# Side-chain changes in a nanobody directed at an XRE family regulator

The starting design was a 112-residue nanobody (VHH) with no reliably predicted position on its target, an XRE family transcriptional regulator from Micrococcales. All structures and binding outcomes described here were computed, not measured.

Target sequence: MDHINTKQISDKVASAIARNDRSLASVAEAVGIPKTTFNRKINGRTDFYMGELIAIAVALGVGLDEFVPDNVPMHVRAAA

Starting nanobody: EVQLVESGGGLVQAGGSLRLSCVASGITLSEDNVAWYRQPPGNERDWVATILLGKTVYADSVKGRFTVSRDNAKNTLYLQMNSLEPEDTATYYCWDKDNRIWGQGTLVTVSS

A model of the two together, with the target as the first chain:
């Protein structure tokens, strides 16, 4: 299993937003993060907190498993 | 009048390349979330690629072959399509999620 890092999770979050019809600003507001901070996190400069990932999943109407990197074993991904 | 106008579509042989343009008038293209979609004949629109504040995101089916970019001075979104396959045949649309406006579409036909 490869190392899991900020960029891998941020890429998954970005993909989920990209497929959704909500604007980045509305997602950031729903999560409670300033847009500039959200931009740093979406670009992998700082980590999302678990609470933020959960809030994003709720805002997008998707499962939290959407944010788990592809190199994570299936049994871990399914538990998320 | 507010509109997005796509251009650059046409007939191309498999393995070829095309570059699509989407020019916005009456608005500035959103910084947050602008995207390319495509609609194959007889099918629903499929997401192709998005620019999200400097991050580019692609559908798995086009990753490595298509490149999205923008030119802010020209208020234009681009889609560079390489290694085209017959399955890429579709009408291509740009979409600005902030302004919730679609372009008219440009037809790409890829022949074998």

Residues are numbered sequentially along each chain, not by an antibody scheme. Each variant was built from and compared with the template, the best design up to that point.

## Variant 1

Following the mutation of leucine 52 to histidine in CDR2, the nanobody was predicted to bind more weakly. Neither design docked convincingly, so no contact explained the cost of this polar ring.

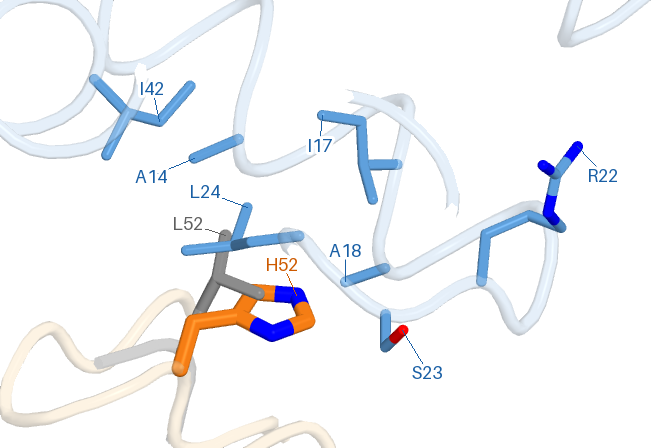
Leucine 52 to histidine with target Ala14, Ile17, Ala18 and Leu24, showing the old side chain in gray, the new in orange and target residues in blue. Each close-up shows one of several predicted models, with close polar atoms joined by dashes; the description keeps to bonds found in a majority of the models.

## Variant 2

The modelled interaction suffered when CDR2 threonine 50 was changed to glutamine. The longer polar side chain left the binding mode unresolved, and the starting design remained the template.

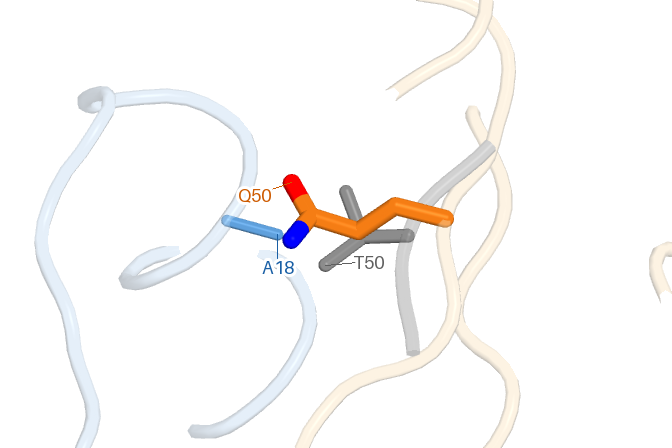
Threonine 50 to glutamine, with target Ala18.

## Variant 3

The variant combining aspartate 32 to alanine (CDR1) and lysine 55 to leucine (CDR2) was expected to lose affinity. Both mutations removed a charge, but without a dependable placement neither could be interpreted structurally.

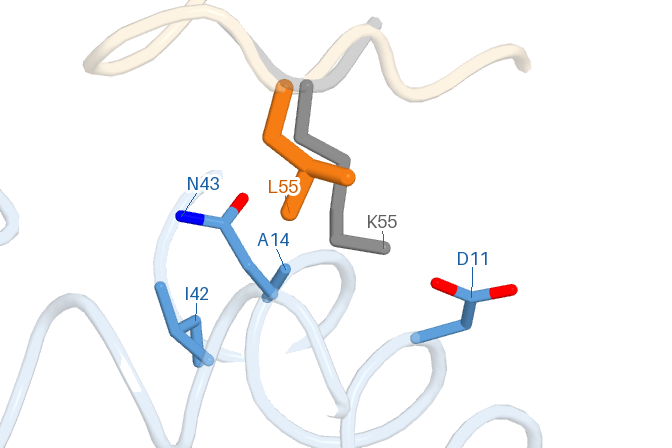
Lysine 55 to leucine, with target Asp11, Ala14, Ile42 and Asn43.

## Variant 4

With threonine 50 to methionine (CDR2) and arginine 100 to lysine (CDR3), predicted engagement faded. The first replaced a hydroxyl-bearing side chain with a longer nonpolar one, while the second conserved charge. Docking stayed uncertain.

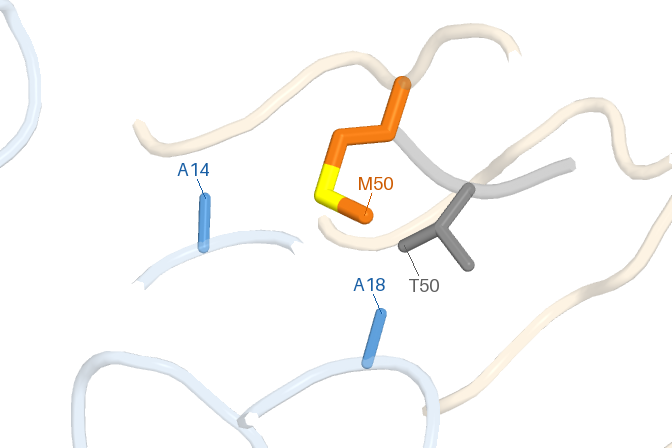
Threonine 50 to methionine, with target Ala14 and Ala18.

## Variant 5

For leucine 52 to phenylalanine (CDR2) with tryptophan 95 to asparagine (CDR3), the predicted outcome was a loss of affinity. One position gained an aromatic ring and the other lost one, with no trustworthy interface to separate their effects.

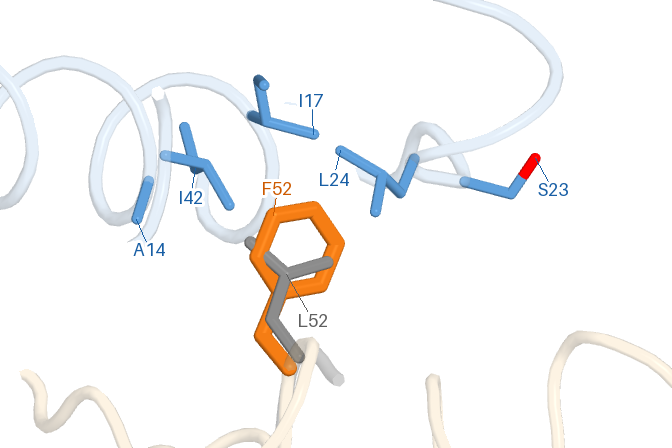
Leucine 52 to phenylalanine, with target Ala14, Ile17, Leu24 and Ile42.

## Variant 6

Introducing valine 57 to threonine (CDR2) and aspartate 98 to valine (CDR3) lowered computed binding. The pair made one loop more polar and the other less so, and the nanobody still found no definite site.

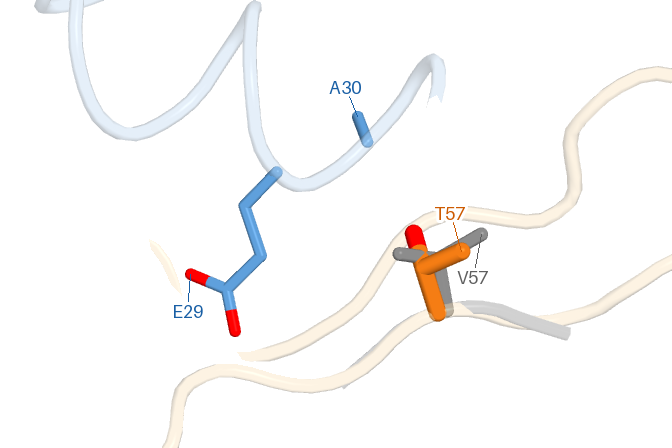
Valine 57 to threonine, with target Glu29 and Ala30 and the old binder laid onto the new pose.

## Variant 7

Following glycine 54 to threonine (CDR2) and aspartate 98 to glutamate (CDR3), the nanobody was predicted to bind more strongly. A defined complex emerged, in which Thr54 formed a hydrogen bond with Asn39 on a target helix and Glu98 formed one with Ser23 in a target loop. Threonine supplied a hydroxyl that glycine lacked and may also have stiffened CDR2, although neither mutation was tested alone. This variant became the template.

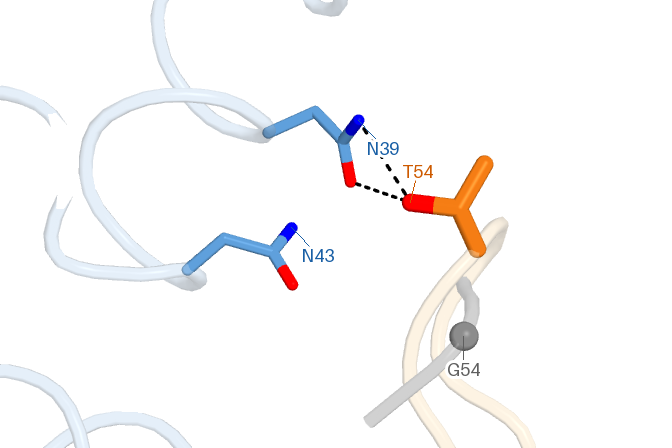
Glycine 54 to threonine, with target Asn39 and Asn43.

## Variant 8

The modelled interaction benefited from glutamate 98 to aspartate and asparagine 99 to glutamine, both in CDR3. Asp98, the original residue, retained the hydrogen bond to target Ser23, while position 99 made no persistent contact in either form. Elsewhere, binder Arg100 gained a hydrogen bond to the backbone of target Asp21, and binder Leu52 lost contact with target Ile17. These shifts did not clearly explain the gain, but the reversion suggested that Thr54 had mattered more than Glu98 in variant 7. Both mutations were carried forward.

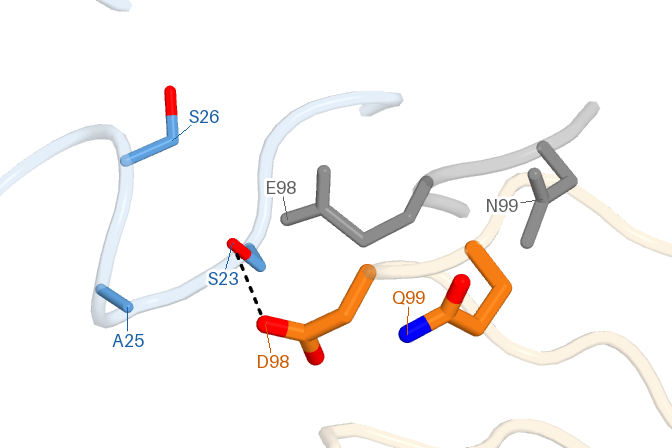
Glutamate 98 to aspartate and asparagine 99 to glutamine, with target Ser23, Ala25 and Ser26.

## Variant 9

The variant carrying lysine 55 to arginine and valine 57 to methionine, both in CDR2, was expected to lose much of its affinity. In the template, Lys55 formed a salt bridge with target Asp11 and touched Ala14, despite lying near the like-charged Lys7. Binder Val57 rested against Ala14, Ser15 and Ala18 on the same helical face. The variant no longer docked reliably, perhaps because one or both larger side chains prevented a close approach to these small residues.

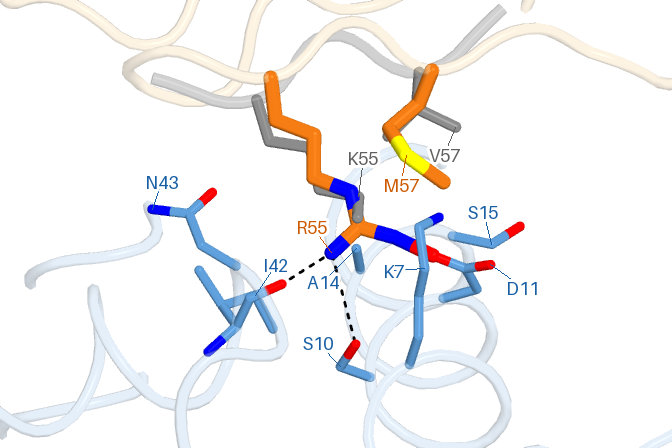
Lysine 55 to arginine and valine 57 to methionine, with target Lys7, Asp11, Ala14 and Ser15.

## Variant 10

With leucine 53 to valine (CDR2) and arginine 100 to asparagine (CDR3), predicted engagement faded sharply. Leu53 had lain against target Lys35 and Asn39, whereas the shorter valine met Asn39 and Asn43. Neutral Asn100 kept neither the salt bridge nor the backbone hydrogen bond that arginine had made with target Asp21.

CDR1 also shifted. Binder Glu31 exchanged its salt bridge with target Lys35 for hydrogen bonds to Lys35 and Asn39, and binder Asp32 took over the charge pairing. Binder Asn33 lost its hold on target Ser23 and Leu24. Weaker anchoring around the target loop was a plausible cause, and the template was retained.

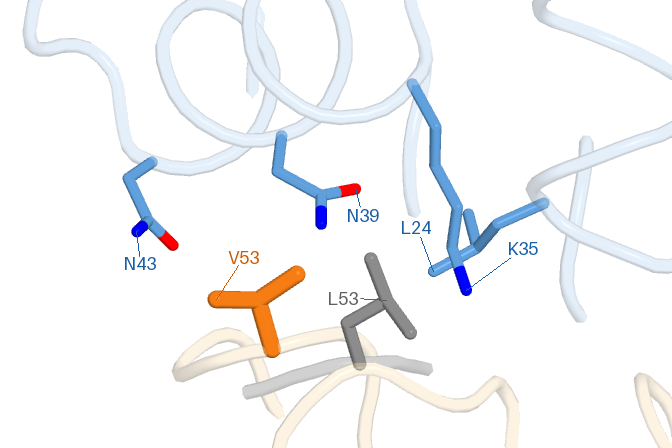
Leucine 53 to valine, with target Lys35, Asn39 and Asn43.

## Variant 11

For asparagine 33 to threonine in CDR1, the predicted outcome was a gain of affinity. Like asparagine, threonine touched target Ser23 and hydrogen-bonded to the backbone of Leu24. The differences lay elsewhere: binder Leu52 gained contact with target Ile17 and Ala18, and the backbone of binder Glu31 bonded to target Lys35. Binder Lys97 and Arg100 gave up hydrogen bonds to the backbone of target Arg22 and Asp21, respectively. The compact threonine may have let the neighbouring hydrophobic surfaces settle closer together. This variant became the template.

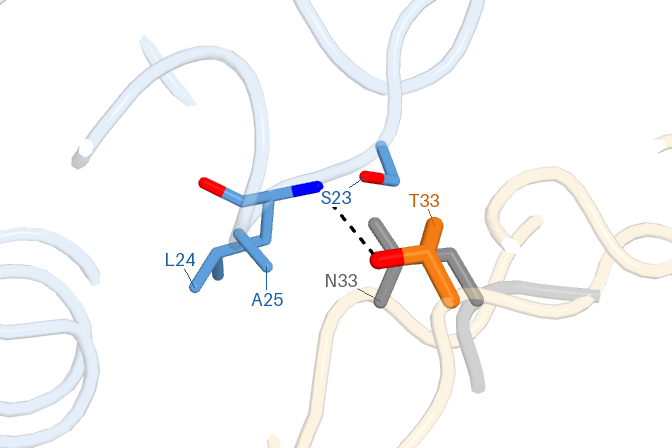
Asparagine 33 to threonine, with target Ser23, Leu24 and Ala25.

## Variant 12

Introducing threonine 33 to tyrosine (CDR1) and threonine 54 to asparagine (CDR2) greatly lowered computed binding. Thr33 had sat against target Ser23 and Leu24, and Thr54 had by now bonded to both Asn39 and Asn43. The variant's placement became uncertain. Tyrosine may have been too large for a site so near the target backbone, or asparagine may have missed the hydroxyl's bonding geometry.

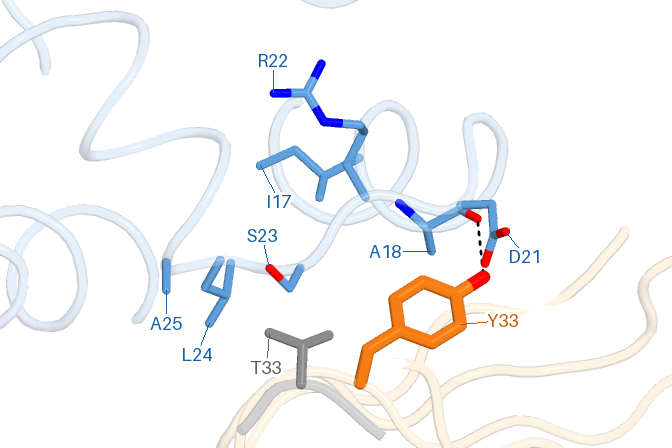
Threonine 33 to tyrosine, with target Arg22, Ser23, Leu24 and Ala25.

## Variant 13

Following leucine 53 to arginine and valine 57 to serine, both in CDR2, the nanobody was predicted to bind far more weakly. No dependable complex remained. Arginine put a positive charge where leucine had touched target Lys35, and serine removed nonpolar surface facing target Ala14 and Ala18. Either could have been responsible.

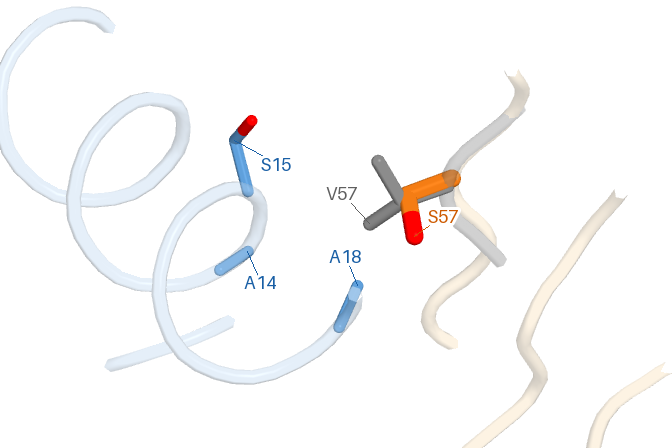
Valine 57 to serine, with target Ala14, Ser15 and Ala18 and the variant laid onto the earlier design's pose.

## Variant 14

The modelled interaction was essentially unaffected by leucine 53 to phenylalanine (CDR2) with lysine 97 to arginine (CDR3). Phenylalanine preserved the contacts with target Lys35 and Asn39. Lys97 had donated hydrogen bonds to the backbone of target Ile17, Ala18 and Asn20, where a helix ends. Arginine instead engaged Asp21 through a salt bridge and a backbone hydrogen bond, still touching Ser23 and Arg22 but bringing its charge close to the latter.

Binder Thr50 and Leu52 lost interactions with target Ala18, while binder Thr54 and Lys55 gained others with Asn39 and Asn43, respectively. Binder Glu31 traded its backbone bond to target Lys35 for packing. Gains and losses apparently balanced, and the template stood.

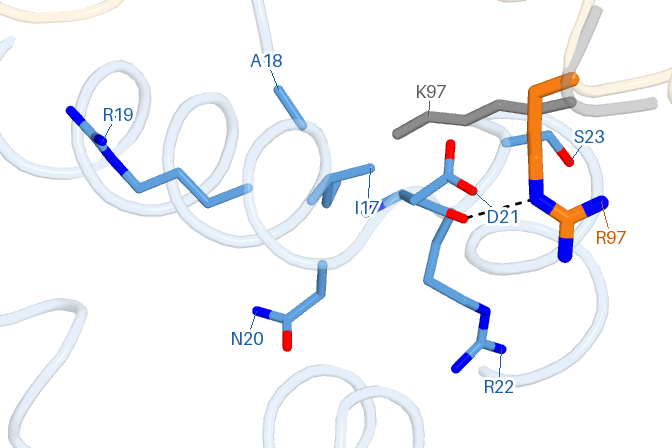
Lysine 97 to arginine, with target Ile17, Ala18, Asn20, Asp21 and Arg22.

## Variant 15

The variant with valine 57 to threonine alone was expected to lose a great deal of affinity. Valine at this CDR2 position had covered target Ala14, Ser15 and Ala18, and without it docking became unreliable. Because threonine is nearly the same shape, the likely cause was a hydroxyl replacing a methyl group against a largely nonpolar patch. Together with the methionine and serine variants, this suggested a need for both small size and hydrophobicity.

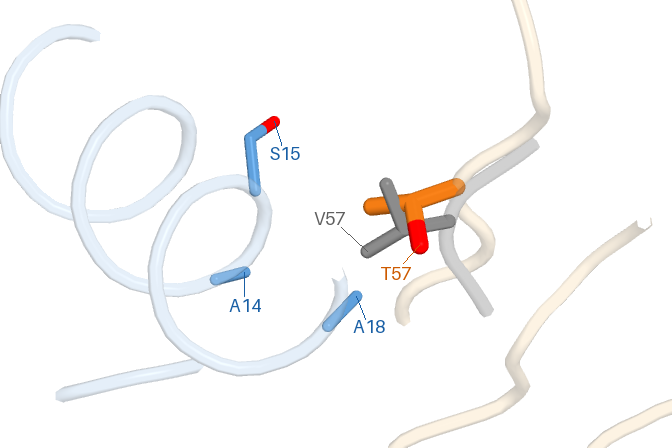
Valine 57 to threonine, with target Ala14, Ser15 and Ala18.

## Variant 16

With leucine 52 to tryptophan (CDR2) and lysine 97 to phenylalanine (CDR3), predicted engagement faded severely. Leu52 had nestled among target Ala14, Ile17, Ala18 and Leu24, and Lys97 had bonded to the backbone at the helix end. The variant had no well-defined binding mode. Tryptophan may have overfilled the hydrophobic site, consistent with the earlier ring substitutions there, while phenylalanine could donate none of lysine's side-chain hydrogen bonds.

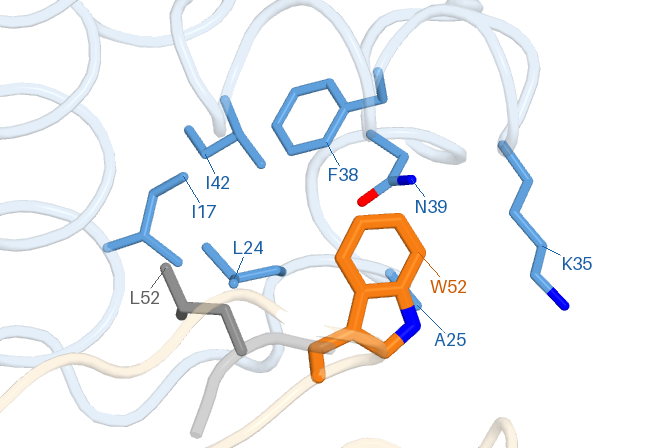
Leucine 52 to tryptophan, with target Ile17, Leu24, Phe38 and Ile42.

## The resulting interface

The best design was variant 11, which carried asparagine 33 to threonine, glycine 54 to threonine and asparagine 99 to glutamine. It had a confidently modelled interface and was predicted to bind far better than the starting nanobody.

Final nanobody: EVQLVESGGGLVQAGGSLRLSCVASGITLSEDTVAWYRQPPGNERDWVATILLTKTVYADSVKGRFTVSRDNAKNTLYLQMNSLEPEDTATYYCWDKDQRIWGQGTLVTVSS

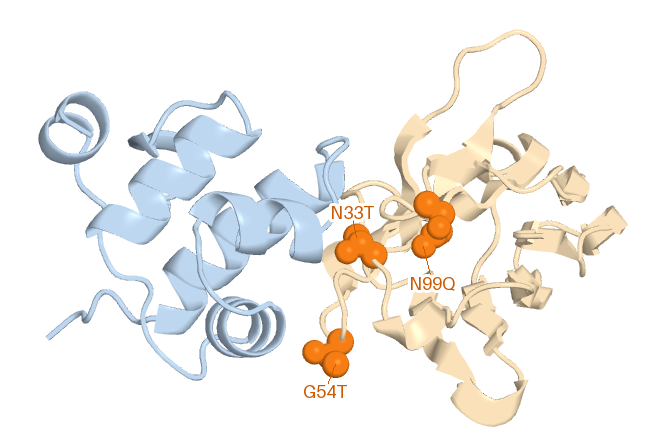
The final complex, with the target in pale blue, the binder in pale orange and side chains that differ from the start as orange spheres.

The predictions favored close, nonpolar coverage of the target helix bearing Ala14, Ile17 and Ala18. Binder Leu52 and Val57 provided it, flanked by framework Trp47 against target Ala18 and Arg19, and by Thr50, which bonded to the Ala18 backbone.

Around this patch, the favored side chains were mostly polar. Small hydroxyl-bearing residues suited binder position 33, facing the target Leu24 backbone, and position 54, facing Asn39 and Asn43. A positive hydrogen-bond donor suited position 97 at the helix end, and an acid at 98 reached target Ser23. Binder Lys55 and Glu31 paired with target Asp11 and Lys35, respectively, while position 53 accommodated leucine or phenylalanine beside Lys35.

The clearest feature to avoid was polarity at binder position 57. The predictions also disfavored rings at 52, longer side chains at 50 and, on evidence from paired mutations only, bulk at 33 or 57 and loss of the positive charge at 55, 97 or 100.